Mutating a minibinder against a Roseateles VRR-NUC domain-containing protein

The target is a VRR-NUC domain-containing protein from Roseateles, possibly a single domain of it.

Target sequence: MTDGFENCVCKLLEAEGYWVRRGVRVNLTQDEKRAIGKTSAPRPIVDLVALHFGRNELLALEAKSYADTPGVKLAQMQEEHEVPAGRFKLFTSERYRTVVLERLKQDLIEGGMANAQSTLTLGLLAGKVNQGQSQAIRDLMAARGWLFWSPDDVKAKMAALQD

Starting minibinder: MKELFQRLDRKLASGKMSDKEFEKGVDEIRSFLASSSSSSSSSSSSSGSSSEDDREQLEFLALMYEFLRKQ

Folding the sequences together gives this model.
């Protein structure tokens, strides 16, 4: 299911040279499901997977709409769980993140979209951030090596393309 | 105001909008914001209200409408 925010950020990514696929299911093996403590859970879904073939880059992105008040909070992004829980599992559970992203990359390699040398970066594209928390979230994401587009970043990128 | 936002957000999500539909959507948002701004300024002593969040959401939506129209 696409939404307006997803449509927008997909166009921004395409303008930066990425091919984008939405709603990517990650095909965990039974062993991998056991590794995250979720042997009966549905397959993880990554909101957007972006591929830049010229730079051999992959992005695994979560898109949080501007419609979700009160917006993204710093506490939601902090690592709190050994066992995956909550809405931001890729950011808050190292075990979940490691297993899901490793499998995603292998799925892409097996599908001919990537290779062992491809870089894979986790990121968040946010349409709304809780008041006063943008810089703290940006600092957290930068410290972890994760891509972050704040609402102001998205607005600026839209403005740059309209000229 | 939530109803306007939800309707226009749903239209944008469809991905199938003509130039006229984009223009009409932007015009609806701008007319609403102009009307709200007039009322809002007379009661500006209130802090952190839901109408301010609604306003931000609508402004962002208008920017996306204008952006996607040109794509």
């Amino acid at each position: 299911m696409t939404d307006g925010f997803e449509n927008c950020v997909c166009k921004l990514l395409e303008a930066e040279g990425y091919w984008v696929r939405r709603g990517v299911r990650v095909n965990l093996t039974q062993d991998e499901k056991r590794a995250i403590g979720k042997t009966s859970a549905p397959r993880p879904i990554v909101d957007l997977v972006a591929l830049h073939f010229g730079r051999n880059e992959l992005l695994a992105l979560e898109a949080k709409s501007y419609a979700d008040t009160p917006g993204v909070k710093l506490a939601q992004m902090q690592e709190e769980h050994e066992v995956p829980a909550g809405r931001f599992k890729l950011f808050t559970s190292e075990r979940y993140r490691t297993v899901v992203l490793e499998r995603l990359k292998q799925d892409l390699i097996e599908g001919g979209m990537a290779n062992a040398q491809s870089t894979l970066t986790l990121g968040l594209l946010a349409g709304k951030v809780n008041q006063g928390q943008s810089q703290a979230i940006r600092d957290l994401m930068a410290a972890r090596g994760w891509l972050f587009w704040s609402p102001d970043d998205v607005k600026a990128k839209m403005a740059a393309l309209q000229d | 105001m939530k109803e306007l936002f939800q309707r226009l957000d749903r239209k944008l999500a469809s991905g199938k909008m003509s130039d006229k539909e984009f223009e009409k959507g932007v015009d609806e948002i701008r007319s609403f914001l102009a009307s709200s701004s007039s009322s809002s300024s007379s009661s500006s002593s209130s802090s952190g209200s839901s109408s301010e969040d609604d306003r931000e959401q609508l402004e962002f939506l208008a920017l996306m409408y204008e952006f996607l129209r040109k794509q």

The structures and binding outcomes here are all computed predictions, with no experimental measurements behind them.

In the presence of F60Y, predicted binding appears unaffected. The binder's Phe60, on helix 3, sits among target Phe5, Tyr66, Pro151, Val154, Lys155 and Met158. Tyrosine adds a hydrogen bond to the Pro151 backbone but gives up Val154 and Met158, so the polar gain may just offset the lost packing. The parent, meaning the best design so far, is still the starting sequence.

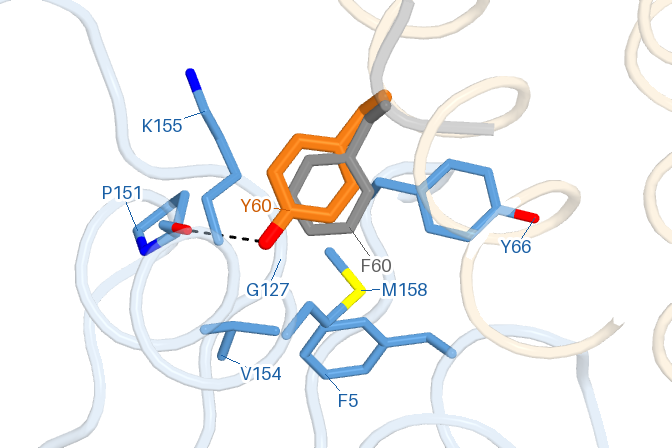
F60Y beside target Tyr66, Pro151, Val154 and Met158, with the old side chain in gray, the new one in orange and target residues in blue. Dashes in these pictures mark polar contacts in a single prediction; the text counts only contacts that most of the models share.

The M64A substitution enhances predicted affinity. The binder's Met64, one turn further along helix 3, lies against target Gly4, Phe5, Cys8, Tyr66 and Met158, whereas alanine only grazes the last three. Meanwhile, binder Leu68 gains contact with target Cys8. My reading is that methionine crowds this spot and a small side chain lets the helix settle more comfortably. This variant becomes the parent.

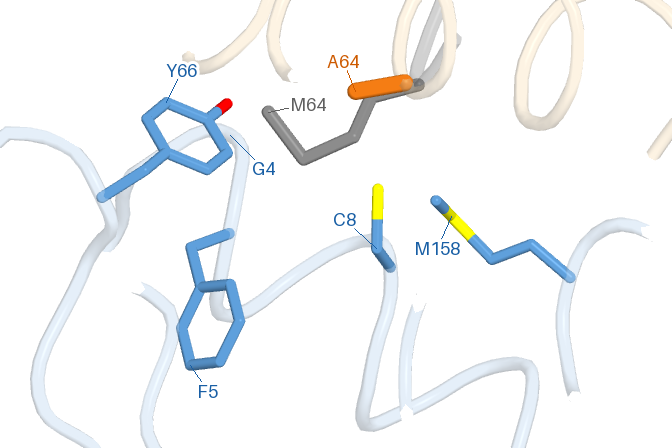
M64A with target Gly4, Phe5, Cys8, Tyr66 and Met158.

Against the target, the L63F variant is predicted to perform worse than the parent. Binder Leu63 on helix 3 rests against target Lys155, and phenylalanine also reaches Met158 and Ala159. Binder Ala13 even gains a backbone hydrogen bond to target Thr2. These added contacts don't explain the decline, and leucine stays.

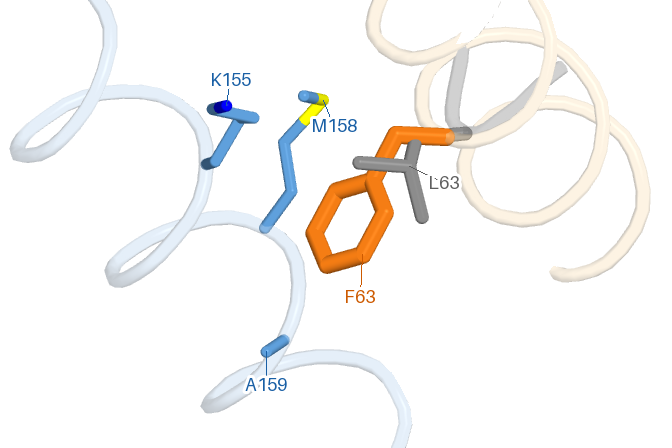
L63F with target Lys155, Met158 and Ala159.

The L8F+S49G+L61F+A64M variant is expected to bind far worse and is dropped. It has no reliable placement on the target, so only the old contacts can be read. Binder Leu8 and Ser49 have no lasting target contact, while Leu61 leans on target Tyr66. A64M undoes the earlier gain, but the starting design docks with that methionine, so the other mutations probably contribute.

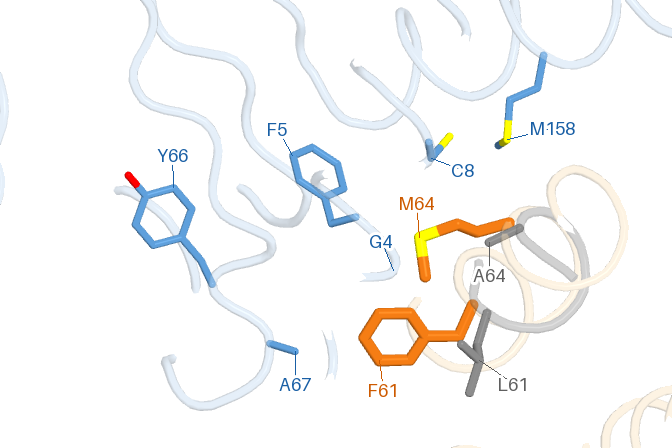
A64M and L61F near target Cys8, Tyr66 and Met158.

The predicted verdict on L4E+F5M+D9R+L63H is much weaker binding, with no dependable bound structure. On binder helix 1, the mutations replace Phe5, which covers target Tyr66 and Ala67, and Asp9, which hydrogen bonds to that tyrosine. Binder Leu63, next to target Lys155, also goes, as does Leu4, which has no steady target partner. Swapping a short acid for a long, positive arginine could disrupt the hydrogen bond, though nothing isolates that effect. The parent stands.

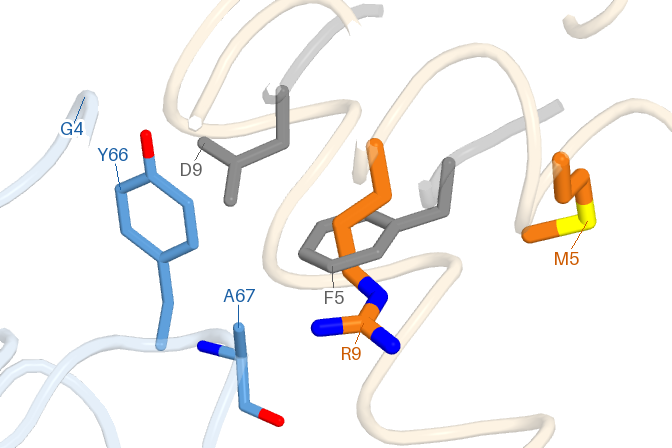
D9R and F5M near target Gly4, Tyr66 and Ala67, with the variant laid onto the parent's pose.

Modelling D9I+E66D+F67P+L68F suggests that it hurts binding badly, and it is not kept. In the parent, binder Phe67 fills a patch of target Cys8, Lys11, Leu12, Met158, Leu161 and Gln162, with binder Glu66 and Leu68 meeting its edges. Proline removes the ring and tends to break helices, while isoleucine cannot make the side-chain hydrogen bond of binder Asp9. Both are plausible causes, but the variant's position is too uncertain to tell.

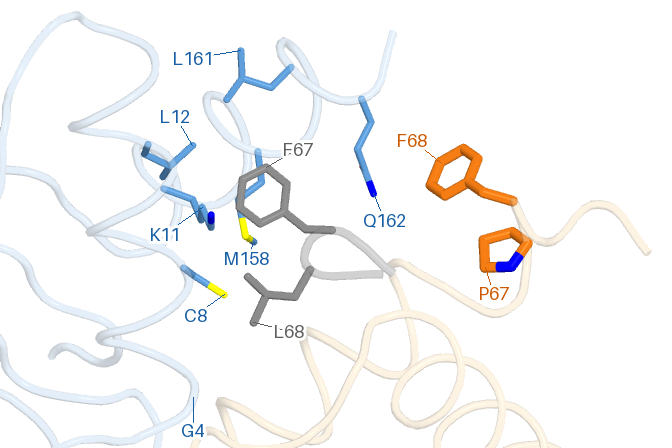
F67P and L68F near target Cys8, Lys11, Leu12 and Leu161, with the variant laid onto the parent's pose.

In the presence of Q57F, predicted binding appears greatly diminished. Binder Gln57 on helix 3 hydrogen bonds to the backbone of target Tyr66 and touches Thr69. A phenyl ring cannot make that bond, and no convincing complex emerges. Since this is a single mutation, it suggests that the target backbone here needs a polar partner, or has no room for a ring. Glutamine stays.

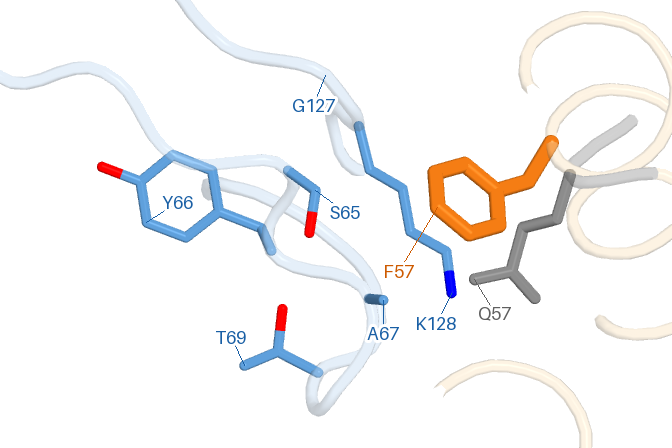
Q57F with target Tyr66, Thr69 and Lys128.

The D9M+D53Y+L61E+K70H substitutions sharply reduce predicted affinity and are discarded. The binder loses both the Asp9 hydrogen bond to target Tyr66 and the Asp53 salt bridge to target Lys128, and neither replacement finds a stable partner. Binder Glu61 still meets Tyr66, but puts a charge where leucine offers a nonpolar surface, and His70 only brushes target Gln162. Binder Phe5 and Leu12 lose their packing too, as if helix 1 were lifting away. A new salt bridge from binder Asp54 to Lys128 apparently cannot compensate.

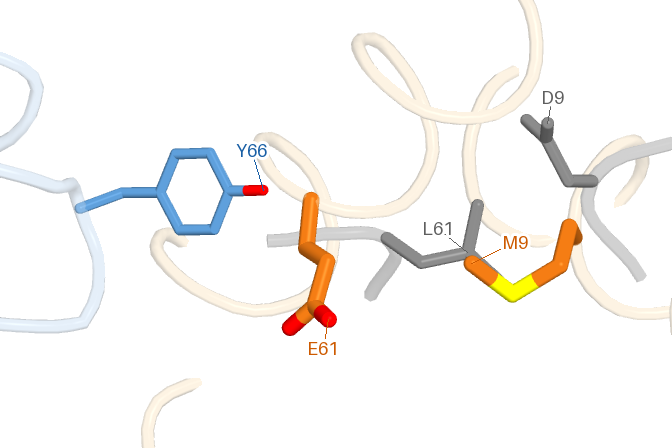
D9M and L61E around target Tyr66, with the parent laid onto the variant's pose.

Against the target, F5Q+D53E+F60V+L63P is computed to perform far worse than the parent, which is retained. No clear binding mode is found. Valine is much smaller than the binder's well-embedded Phe60, and proline at 63 probably distorts helix 3. The variant also removes the binder's Phe5 ring and lengthens the acid facing target Lys128, so the blame cannot be pinned on one site.

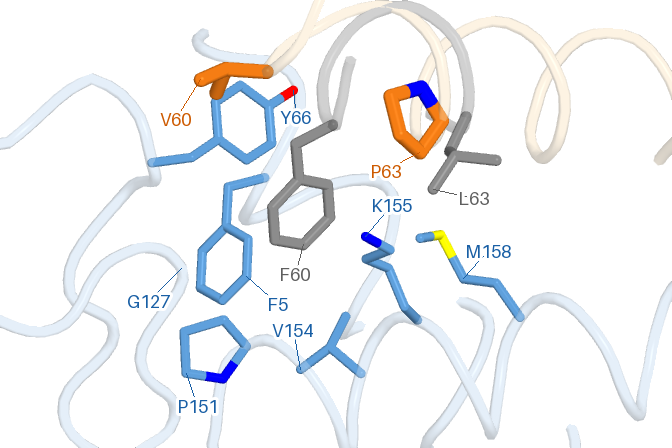
F60V and L63P near target Tyr66, Pro151, Lys155 and Met158.

The G15A+F60Y+L61V+Q71M variant probably binds far worse, going by the prediction, and is set aside with its placement unresolved. F60Y alone is neutral in the starting design, which points toward the other binder sites. Gly15 is a loop residue skimming target Asn7, Leu61 contacts target Tyr66, and the terminal Gln71 lies against target Lys11. Losing glycine's flexibility or putting a shorter, branched valine in the helix could each be costly.

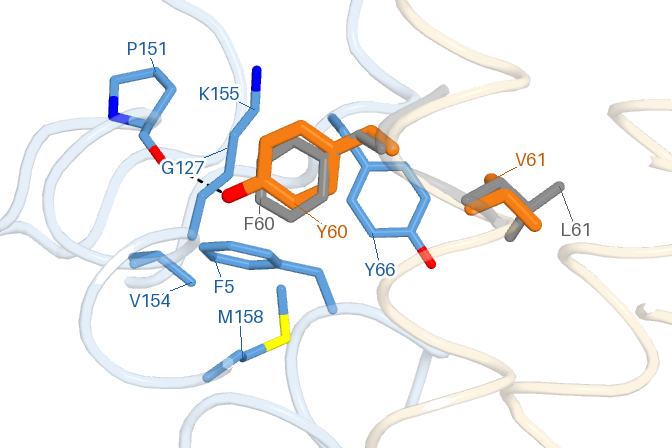
F60Y and L61V near target Phe5, Tyr66 and Pro151.

For F60Y alone, now on the M64A parent, the predicted verdict is steady binding. Tyrosine again hydrogen bonds to the backbone of target Pro151, this time giving up target Phe5, Val154 and Met158. The pocket seems to accept either aromatic ring, and the parent keeps phenylalanine.

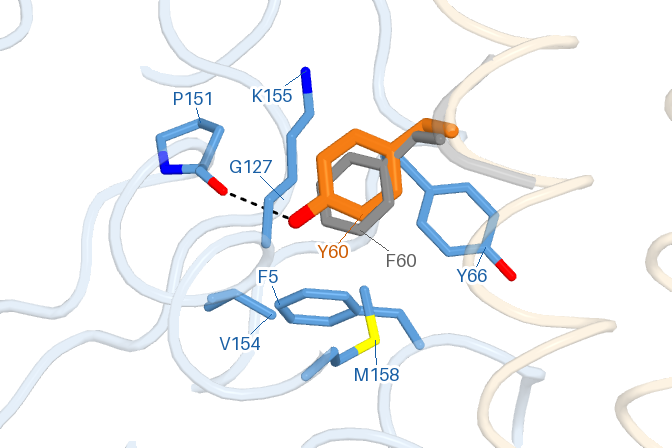
F60Y with target Phe5, Pro151, Val154 and Met158.

When A13F+L63E+E66Y+L68H is modelled, it hurts binding severely and leaves no trustworthy complex. Binder Ala13 on helix 1 sits against target Asp3, where a large ring may not fit. On binder helix 3, Leu63 and Leu68 both turn polar, and Glu66, which has a backbone hydrogen bond with target Gln162, turns aromatic. The effects cannot be separated, and none of the mutations is kept.

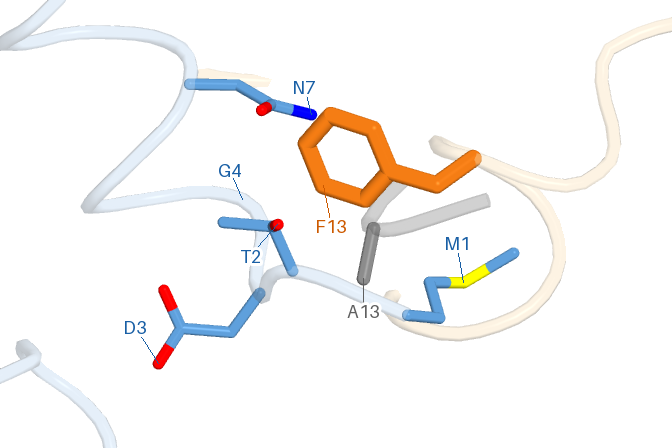
A13F with target Thr2, Asp3, Gly4 and Asn7.

In the presence of F5L+K24Q+S49A+L68M, predicted binding appears enhanced. Binder Met68 keeps leucine's contacts with target Asn7 and Cys8 and extends to Lys11, as suits a longer, flexible side chain. Binder Leu5 holds target Ala67 but releases Tyr66, and binder Gln57 gains contact with target Lys128. Positions 24 and 49 have no persistent target contact before or after, although alanine at 49 could stabilize helix 3. The credit belongs to the set, which joins M64A in the new parent.

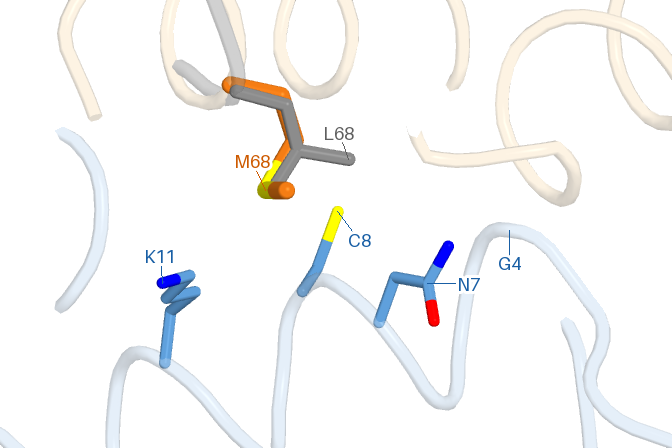
L68M with target Gly4, Asn7, Cys8 and Lys11.

The L12M+G15Q+A64F+E66G substitutions greatly reduce expected affinity, and the variant cannot be placed with any certainty. Binder Leu12 normally sits on target Gly4, while Gly15, Ala64 and Glu66 make only glancing contacts. A bulky ring at 64 would fit the crowding idea from M64A, but glycine at 66 could also loosen helix 3. The parent is unchanged.

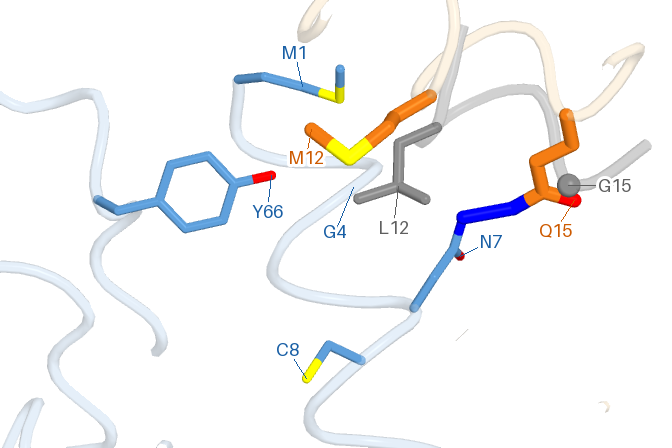
L12M and G15Q near target Met1, Gly4 and Asn7.

Against the target, D53E+E56H+Q57E+F60S is predicted to perform far worse than the parent and is dropped. Binder positions 53 and 56 both lose their salt bridges to target Lys128, with Glu53 turning to target Gln131 and His56 hardly reaching Pro151 and Lys155. Binder Glu57 pairs with Lys128 instead, but lacks glutamine's hydrogen bond to the Tyr66 backbone. Of the whole target pocket around position 60, serine contacts only Tyr66. The new contacts probably cannot repay the lost bonds and the emptied pocket.

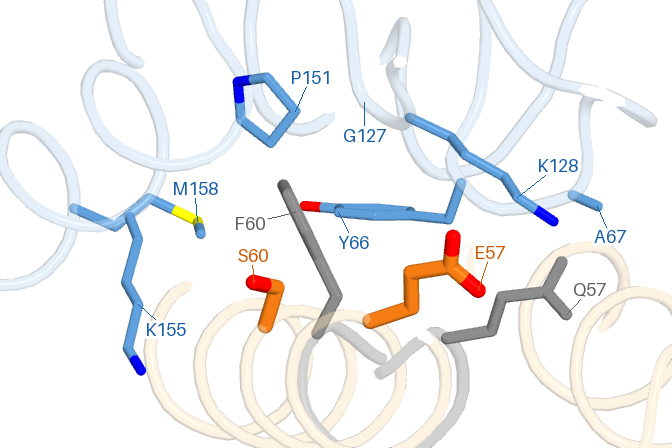
F60S and Q57E near target Tyr66, Lys128, Pro151 and Met158.

The E66Y variant is expected to bind far worse. Both glutamate and tyrosine at this binder helix 3 position only graze target Gln162, so the contacts offer no explanation. Glutamate stays.

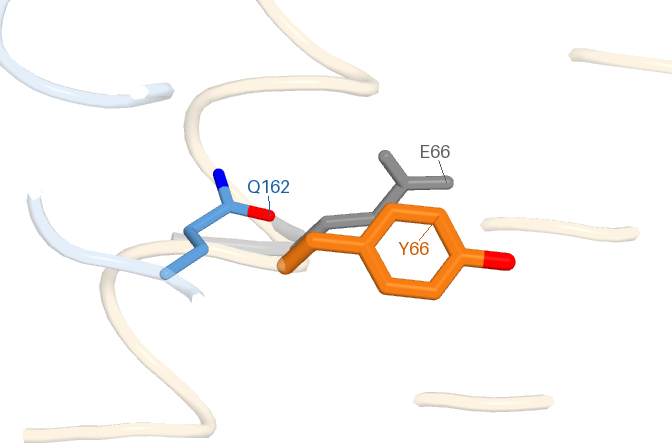
E66Y beside target Gln162.

The computed verdict on L63F in the current parent is weaker binding. As before, the ring adds target Met158 and Ala159 to the Lys155 contact, and this time binder Gln57 gains a hydrogen bond to target Thr69. The cause remains unclear, but leucine is preferred in both backgrounds and is kept.

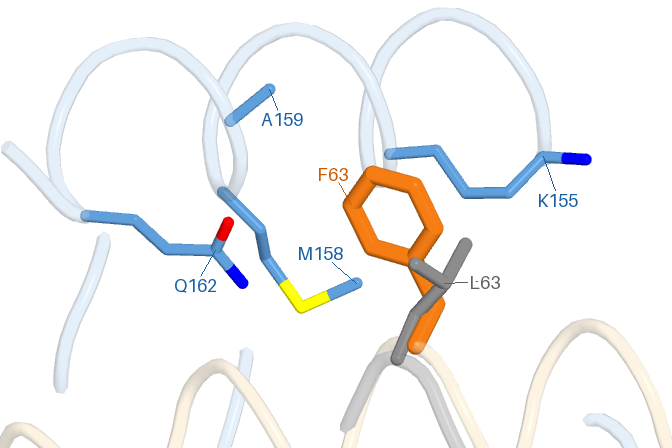
L63F with target Lys155, Met158, Ala159 and Gln162.

The best design overall is F5L+K24Q+S49A+M64A+L68M, which has a confidently modelled interface and is predicted to bind far better than the start.

Final sequence: MKELLQRLDRKLASGKMSDKEFEQGVDEIRSFLASSSSSSSSSSSSSGASSEDDREQLEFLALAYEFMRKQ

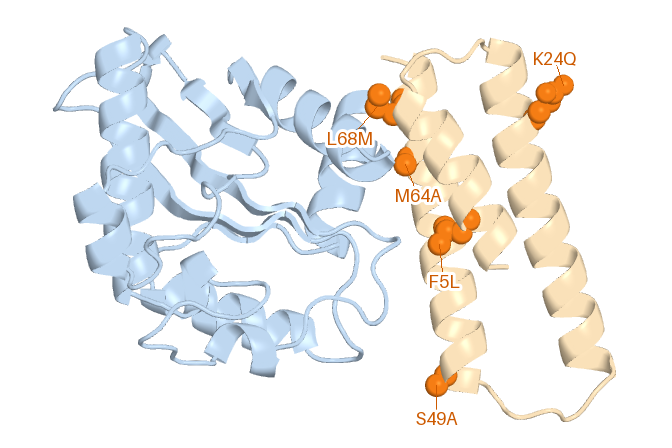
The final complex, with the target in pale blue, the binder in pale orange and side chains that differ from the start as orange spheres.

The predictions favor a binder that presents two aromatic anchors on helix 3. Position 60 takes phenylalanine or tyrosine between target Tyr66, Pro151 and Lys155, while Phe67 fills the patch around target Cys8, Leu12 and Leu161. Between them, alanine does better than methionine at 64 and leucine better than phenylalanine at 63, so extra contact is no guarantee of improvement. Binder Leu5, Leu12, Leu61 and Met68 supply the surrounding nonpolar surface, with Leu5 and Met68 supported only as part of a group.

Among the polar residues, the predictions favor keeping binder Gln57 against the target Tyr66 backbone, and Glu66 over tyrosine for reasons the contacts don't reveal. Binder Asp9 at target Tyr66, and Asp53 and Glu56 at target Lys128, also look worth preserving, although they, like Phe67, are changed only in combinations. Avoid rings at 57, 63 and 66 and, on the weaker evidence of combined mutations, a ring at 64, small side chains at 60 and prolines in helix 3.